# Side-chain changes in an antibody Fv against an ArnR1-like protein

The target is an archaeal ArnR1-like winged helix-turn-helix domain-containing protein.

Target sequence: MMAMGSKRDRVEIMAEILGLCSKPRTKTRVMYGTNLSWKMLKHYLSYMQEHGLLELENNSTKYVTTKRGQDFVEKWSELKALF

Starting Fv, numbered sequentially along each chain: VH: EVQLVESGGGLVQPGGSLRLSCAASGFTFSDSFMNWVRQAPGKGLEWVGEIIDKDNGGTTHYAESVKGRFTISRDDSKNSLYLQMNSLKTEDTAVYYCARAETDDGGGEYRPYGFDPWGQGTTVTVSS VL: DIVMTQTPLSLSVTPGQPASISCKSSQSLVASNGNILLNWVLQKPGQSPQRLIYEASNRASGVPDRFSGSGSGTDFTLKISRVEAEDVGVYYCMQLYDDPTFGQGTKLEIK

Co-folded model of the target and the binder:
């Protein structure tokens, strides 16, 4: 039985996006890997870019996880291991 | 009945241009993610590119082999998908299929159901 | 690009016998949420490709239950429990984890 209910929390969704974008990915590939609707994906991408977790490659439609985003994923993984 | 019909294939010389069309019916085309896939004679399938629905930004993405030469567009008022092919090379010779990427499960989630339907294909021959 | 390698590339099967097709990817196709971004596609002689299996193991609508998909990570298998004449064609695996790529195809023939 999953410890989480039917919906993922926001932190887990951000970690999923950051994991997928460890290599540059289009929003279509992120959408497939997270099952997010476009509305939800736009929200997360905007938020995560604003907070420096994620960025667009130069002159590209591909998102890539920043160093700060990598640190976020590592810390979240360490935190999850306590529960 | 969900259907895709490609047209516009033909014989063209290297360096030439050709525009393919794909007519859709039986589903809400404006909500769809659309793809082009090609198959060279006697060879396997090769993805060419995608265009997503306009509510999701209408963005396109292409295989490296065609990037800069091919442009995908859509006209939702005509339920039509297009592939503009420029600077054609002999290795672009193939049957070209349009295909819908089925993603919606009815619950507002986008899932990777794969491509369904596929059109019947249109043949492009690039030869001197 | 994610490389998809199919084995065998050609397969001759007596009607009623099982068949198995392997597909290996150059990297994991499993997203962090557990989605397995692997499809199987069938192209019958003279026809357009058709969807067979999505998310590694789910049969598309209208696909007979003699077809089954399995696998995770980088190793995937398509099995046909009892091959019929109508199953002749070329089987492709396809990944959606990144820009879509296909395996080379496996041609299934009846002996």
């Amino acid at each position: 039985m999953m410890a989480m209910g039917s919906k993922r929390d926001r932190v887990e969704i951000m970690a999923e996006i950051l994991g997928l974008c460890s290599k540059p990915r289009t929003k279509t590939r992120v959408m497939y890997g997270t099952n997010l609707s476009w509305k939800m994906l736009k929200h997360y991408l905007s938020y995560m870019q604003e907070h420096g977790l994620l960025e667009l490659e130069n002159n590209s439609t591909k998102y890539v996880t920043t160093k700060r985003g990598q640190d976020f994923v590592e810390k979240w993984s360490e935190l999850k291991a306590l529960f | 009945e969900v259907q895709l019909v490609e047209s516009g294939g033909g014989l063209v010389q290297p360096g030439g241009s050709l525009r393919l069309s794909c007519a859709a019916s039986g589903f809400t085309f404006s909500d769809s993610f659309m793809n082009w896939v090609r198959q060279a004679p006697g060879k396997g399938l090769e993805w060419v590119g995608e265009i997503i629905d306009k509510d999701n930004g209408g963005t396109t993405h292409y295989a490296e082999s065609v990037k800069g030469r091919f442009t995908i567009s859509r006209d939702d008022s005509k339920n039509s998908l297009y592939l503009q092919m420029n600077s054609l090379k002999t290795e672009d010779t193939a049957v070209y299929y349009c295909a819908r990427a089925e993603t919606d499960d009815g619950g507002g989630e986008y899932r990777p159901y794969g491509f369904d339907p596929w059109g019947q294909g249109t043949t492009v021959t690039v030869s001197s | 690009d994610i490389v998809m390698t199919q084995t065998p590339l050609s397969l001759s099967v007596t009607p009623g016998q099982p068949a198995s097709i392997s597909c290996k990817s150059s990297q994991s196709l499993v997203a962090s949420n557990g989605n397995i971004l692997l499809n199987w596609v069938l192209q019958k002689p003279g026809q357009s490709p058709q969807r067979l299996i999505y998310e590694a193991s789910n049969r598309a609508s209208g696909v007979p239950d003699r077809f089954s998909g399995s696998g995770s990570g980088t190793d995937f298998t398509l099995k046909i429990s009892r091959v019929e004449a109508e199953d002749v064609g070329v089987y492709y695996c396809m990944q959606l984890y990144d820009d879509p790529t296909f395996g080379q195809g496996t041609k299934l023939e009846i002996k």

All structures and outcomes here come from comparing computed predictions, and none has been measured.

## The heavy-chain CDR3 loop

The first design changes the starting Fv, our initial working design, by heavy-chain Y110F. With this mutation, the predicted interaction is essentially undisturbed. Phe110 rests against target Met31 and Tyr32, but the starting Fv cannot be placed reliably on the target, so there are no earlier contacts to compare. Removing the ring's hydroxyl brings no clear benefit, and Tyr110 stays.

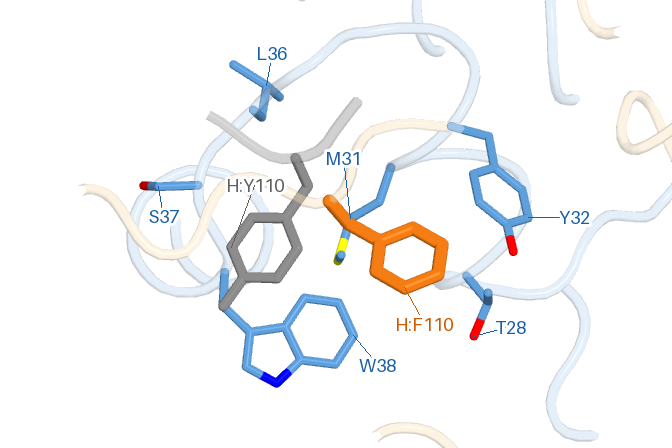
Heavy-chain Y110F, with the old side chain in gray, the new one in orange and target residues, including Met31 and Tyr32, in blue. Only one of the repeated predictions is pictured each time, with dashes for its possible hydrogen bonds; the text counts only contacts that most of the models share.

The heavy-chain E109R variant shows about the same predicted binding as the working design. Arg109 only grazes target Asn35, Leu36 and Ser37, none of which offers a charged partner. The charge reversal is set aside.

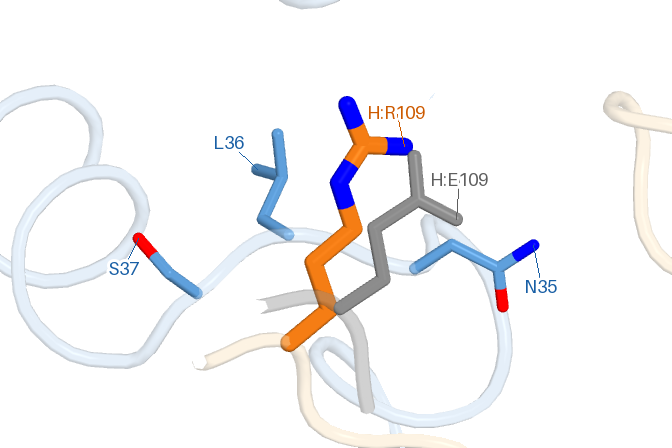
Heavy-chain E109R with target Asn35, Leu36 and Ser37.

Heavy-chain Y110S is predicted to make the Fv neither a tighter nor a looser binder. The small serine touches target Met31, without the Tyr32 contact that phenylalanine makes. Neither replacement improves on the poorly defined starting complex, so tyrosine remains.

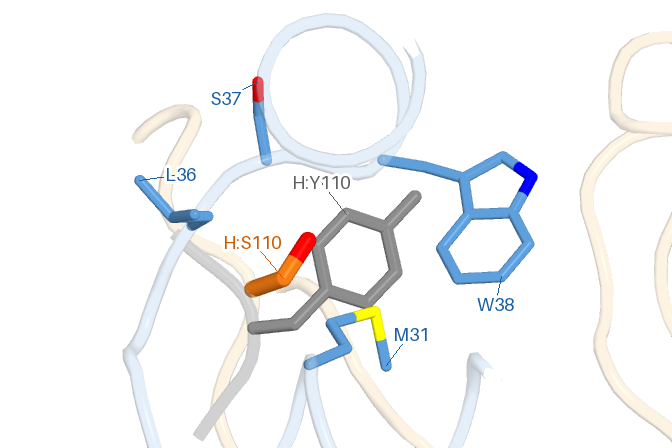
Heavy-chain Y110S with target Met31, Leu36, Ser37 and Trp38.

With heavy-chain E109Y, the modelled interaction stays much as it is. The Fv has no dependable placement with either glutamate or tyrosine here, so there are no contacts to interpret. The starting Fv is still the working design.

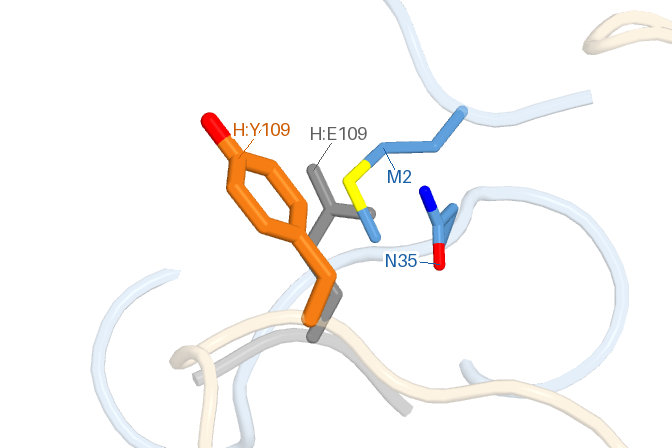
Heavy-chain E109Y with target Met2 and Asn35.

The heavy-chain P112V variant shows greatly improved predicted binding. The Fv now settles into a defined position, with Val112 against the ring of target Tyr32. Proline restricts the backbone and lacks an amide hydrogen, whereas valine allows other conformations and offers a compact nonpolar surface. A change in loop shape, a good fit against Tyr32, or both may account for the gain. P112V joins the working design.

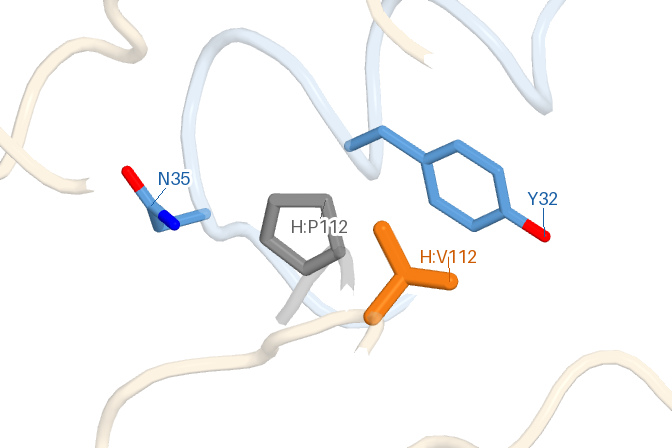
Heavy-chain P112V with target Tyr32 and Asn35.

## Heavy-chain CDR2 and target Trp38

Heavy-chain N56Y is expected to make the Fv a looser binder than the working design. Like asparagine, Tyr56 lies against target Trp38 and hydrogen-bonds through its backbone to target Lys27. The larger ring thus finds no new partner, while heavy-chain Phe33 loses its contact with target Tyr32. The added bulk may disturb packing nearby, and Asn56 is retained.

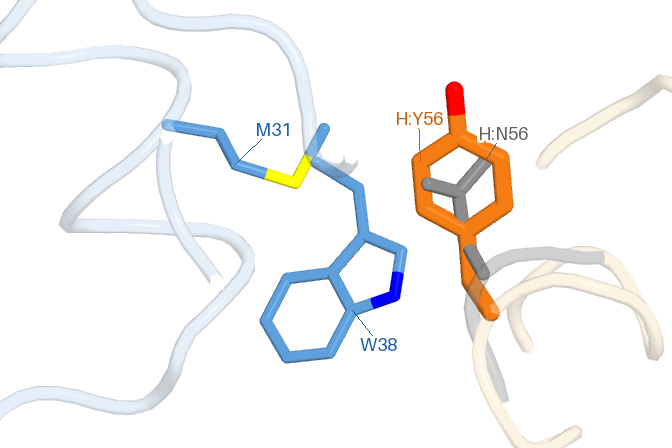
Heavy-chain N56Y with target Met31 and Trp38.

## The CDR3 loops of both chains

Due to light-chain Y97F, the predicted interaction is reinforced. Both the old and the new ring sit against target Leu20, so the contacts alone do not explain the gain. One plausible reading is that a leucine neighbor suits phenylalanine, which has no hydroxyl needing water or a hydrogen-bond partner. Y97F is carried forward alongside heavy-chain P112V.

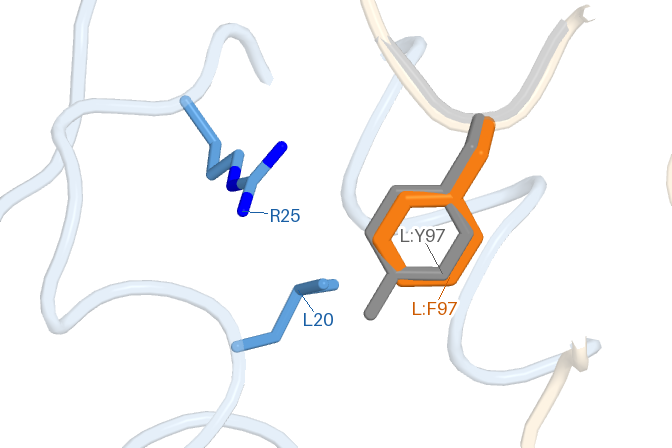
Light-chain Y97F with target Leu20 and Arg25.

The heavy-chain D105E variant shows essentially unchanged binding in the prediction. Aspartate only brushes target Ser37, and glutamate, with the same charge and an extra methylene, does likewise. Elsewhere, light-chain Asn35 gains a hydrogen bond to target Asn35, with no evident benefit. The working design keeps Asp105.

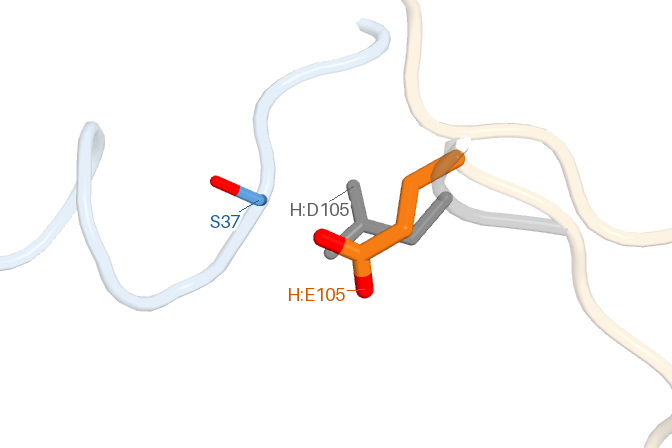
Heavy-chain D105E with target Ser37.

Light-chain D98Y is predicted to make the Fv a far looser binder. Asp98 forms a salt bridge with target Arg25. Tyr98 instead leans on target Pro24 and Arg25, hydrogen-bonds to the Pro24 backbone, and uses its own backbone to bond to target Arg29. Its light-chain neighbors adjust too: Phe97 gains packing and a backbone hydrogen bond with Arg25, and Pro100 meets Arg29, but Asp99 loses its salt bridge to Arg29.

The new contacts apparently cannot replace charge pairing with these arginines, a reminder that touching more of the target need not help. Asp98 stays.

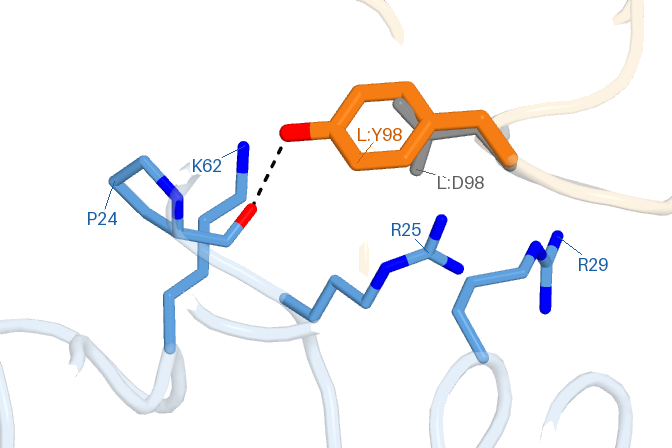
Light-chain D98Y with target Pro24, Arg25, Arg29 and Lys62.

## Heavy-chain CDR3 around target Tyr32 and Asn35

Heavy-chain E109R now returns in a working design that carries heavy-chain Val112 and light-chain Phe97. Due to this mutation, the computed interaction is severely undermined. Glu109 hardly reaches target Asn35, while Arg109 presses against it, and the backbone of light-chain Asp98 gains a hydrogen bond to target Arg29. However, light-chain Ser32 loses its packing with target Thr34 and its backbone hydrogen bond to target Asn35, and heavy-chain Ile52 parts from target Lys27.

Arginine may crowd the stretch that light-chain CDR1 holds, and it is rejected. The same mutation is neutral in the starting Fv, perhaps because that design has no settled interface to disrupt.

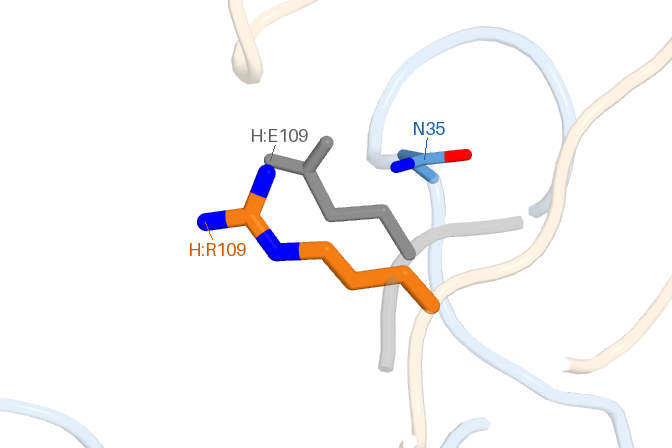
Heavy-chain E109R with target Asn35.

The heavy-chain Y110F variant, remade from the current working design, shows about the same predicted binding. Phenylalanine keeps tyrosine's packing against target Met31, Tyr32, Asn35, Leu36 and Ser37, along with its backbone hydrogen bonds to Asn35. This suggests that the hydroxyl is dispensable. Heavy-chain Glu50 loses its hydrogen bond to target Thr28, and heavy-chain Ile52 its contact with target Lys27, at little apparent cost. With nothing gained overall, Tyr110 remains.

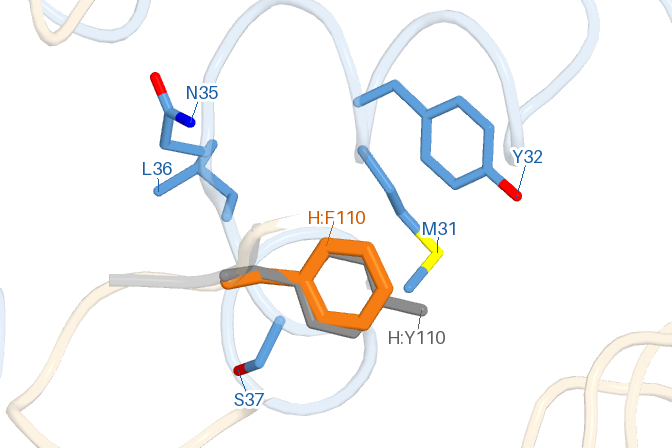
Heavy-chain Y110F with target Met31, Tyr32, Asn35, Leu36 and Ser37.

Heavy-chain A101G is expected to make the Fv a much looser binder. Ala101 only skims target Tyr32, and Gly101 has no consistent target contact, yet the Fv shifts on the target. Heavy-chain Phe33 and Tyr110 both lose Tyr32, and heavy-chain Ile52 loses target Lys27. In the new arrangement, heavy-chain Glu102 and Asp104 meet target Tyr32 and Trp38 respectively, and light-chain Asn33 hydrogen-bonds to the backbone of target Gly33.

Alanine probably supports the loop's shape in a way that the more flexible glycine cannot. A residue can matter with very little direct contact, and Ala101 is kept.

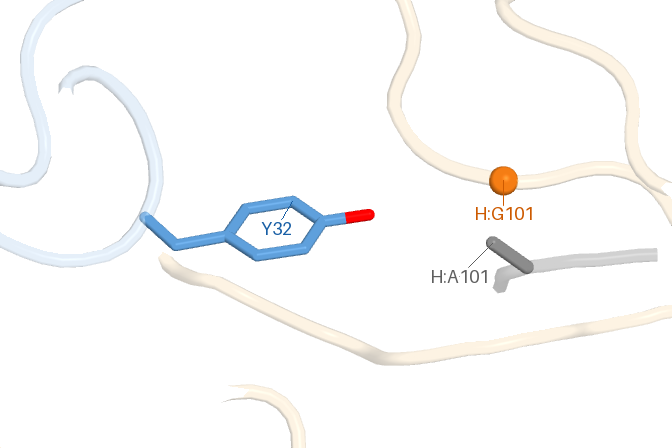
Heavy-chain A101G with target Tyr32.

Due to heavy-chain V112L, the predicted interaction is greatly weakened. Leucine touches target Tyr32 as valine does, and light-chain Asn35 gains a hydrogen bond to target Asn35. Heavy-chain Glu50 loses its hydrogen bond to target Thr28, and heavy-chain Ile52 leaves target Lys27. Those same losses are tolerated with Y110F, so they do not explain the drop by themselves. The longer, differently branched leucine may simply fit this space poorly. Val112 stays.

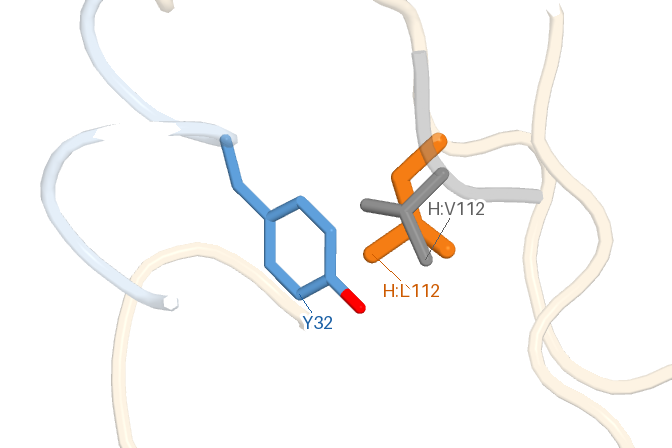
Heavy-chain V112L with target Tyr32.

## Light-chain CDR1 and heavy-chain CDR3

The light-chain N33E variant shows improved predicted binding. Asn33 rests against target Asn35 and hydrogen-bonds to it through both side chain and backbone. Glu33 gives up the side-chain bond but keeps the rest, and it also reaches target Arg8, packing against it and forming a salt bridge.

Light-chain Asn35 gains a hydrogen bond to target Asn35 as well. Since that bond also appears with heavy-chain D105E and V112L, neither of which helps, the pairing with Arg8 is the likelier source of the gain. N33E enters the working design.

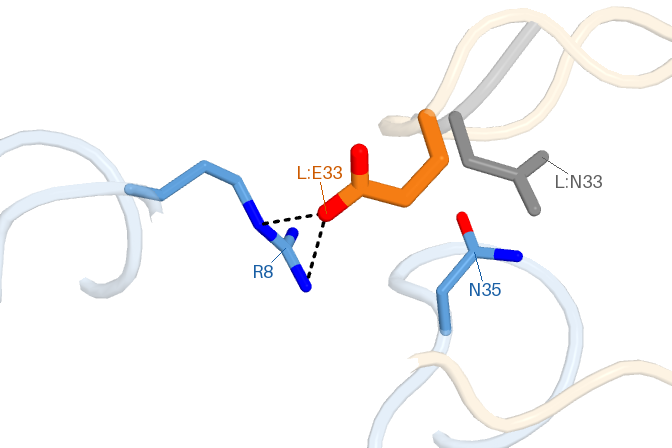
Light-chain N33E with target Arg8 and Asn35.

Heavy-chain V112P, which restores the original proline, is predicted to make the Fv a far looser binder than the working design. Valine sits against target Tyr32, whereas with proline the Fv again has no reliable placement. The light-chain mutations evidently cannot compensate, and Val112 is retained.

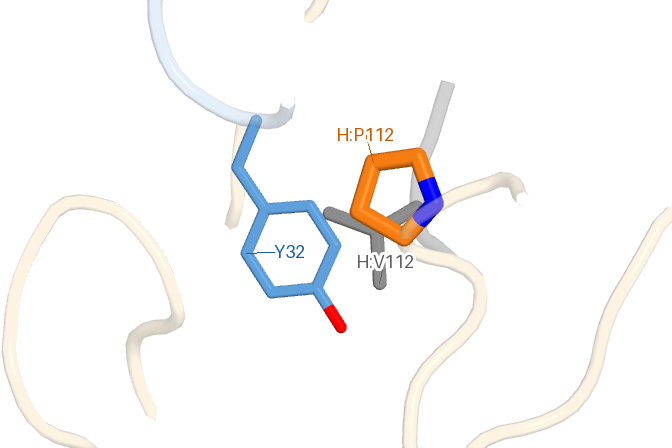
Heavy-chain V112P with target Tyr32.

## The interface as a whole

The best design combines heavy-chain P112V with light-chain Y97F and N33E. Its interface is modelled with confidence, and its predicted binding is far better than that of the starting Fv.

Final sequence: VH: EVQLVESGGGLVQPGGSLRLSCAASGFTFSDSFMNWVRQAPGKGLEWVGEIIDKDNGGTTHYAESVKGRFTISRDDSKNSLYLQMNSLKTEDTAVYYCARAETDDGGGEYRVYGFDPWGQGTTVTVSS VL: DIVMTQTPLSLSVTPGQPASISCKSSQSLVASEGNILLNWVLQKPGQSPQRLIYEASNRASGVPDRFSGSGSGTDFTLKISRVEAEDVGVYYCMQLFDDPTFGQGTKLEIK

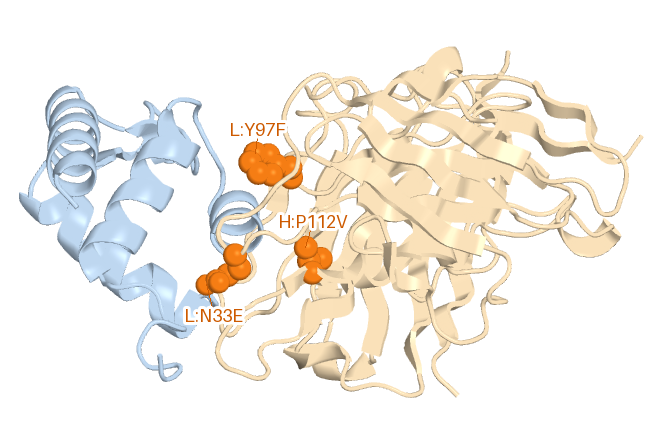
The whole final complex, with the target in pale blue, the Fv in pale orange and the side chains that differ from the start as orange spheres.

The predictions favor a binder that surrounds target Met31 and Tyr32 with well-fitted nonpolar and aromatic side chains. Heavy-chain Phe33 and Tyr110 touch both residues, while heavy-chain Val112 and light-chain Leu37 meet Tyr32. In the heavy chain, position 112 strongly prefers valine to proline or leucine, position 110 accepts tyrosine or phenylalanine, and position 101 favors alanine over glycine. Against target Leu20, light-chain position 97 does better with phenylalanine than with tyrosine.

Around that patch, the predictions favor acidic side chains facing the target's arginines: light-chain Glu33 with Arg8, light-chain Asp98 with Arg25, and light-chain Asp99 and heavy-chain Glu50 with Arg29. Light-chain Ser32 adds hydrogen bonds to target Glu16, Gly33 and Asn35. The roles of Asp99, Glu50 and Ser32 rest on modelled contacts alone, as these positions are not mutated here.

The changes to avoid, by these predictions, are trading the charge of light-chain Asp98 for an aromatic ring, placing a bulky tyrosine at heavy-chain position 56, and giving heavy-chain CDR3 glycine at 101, arginine at 109, or proline or leucine at 112.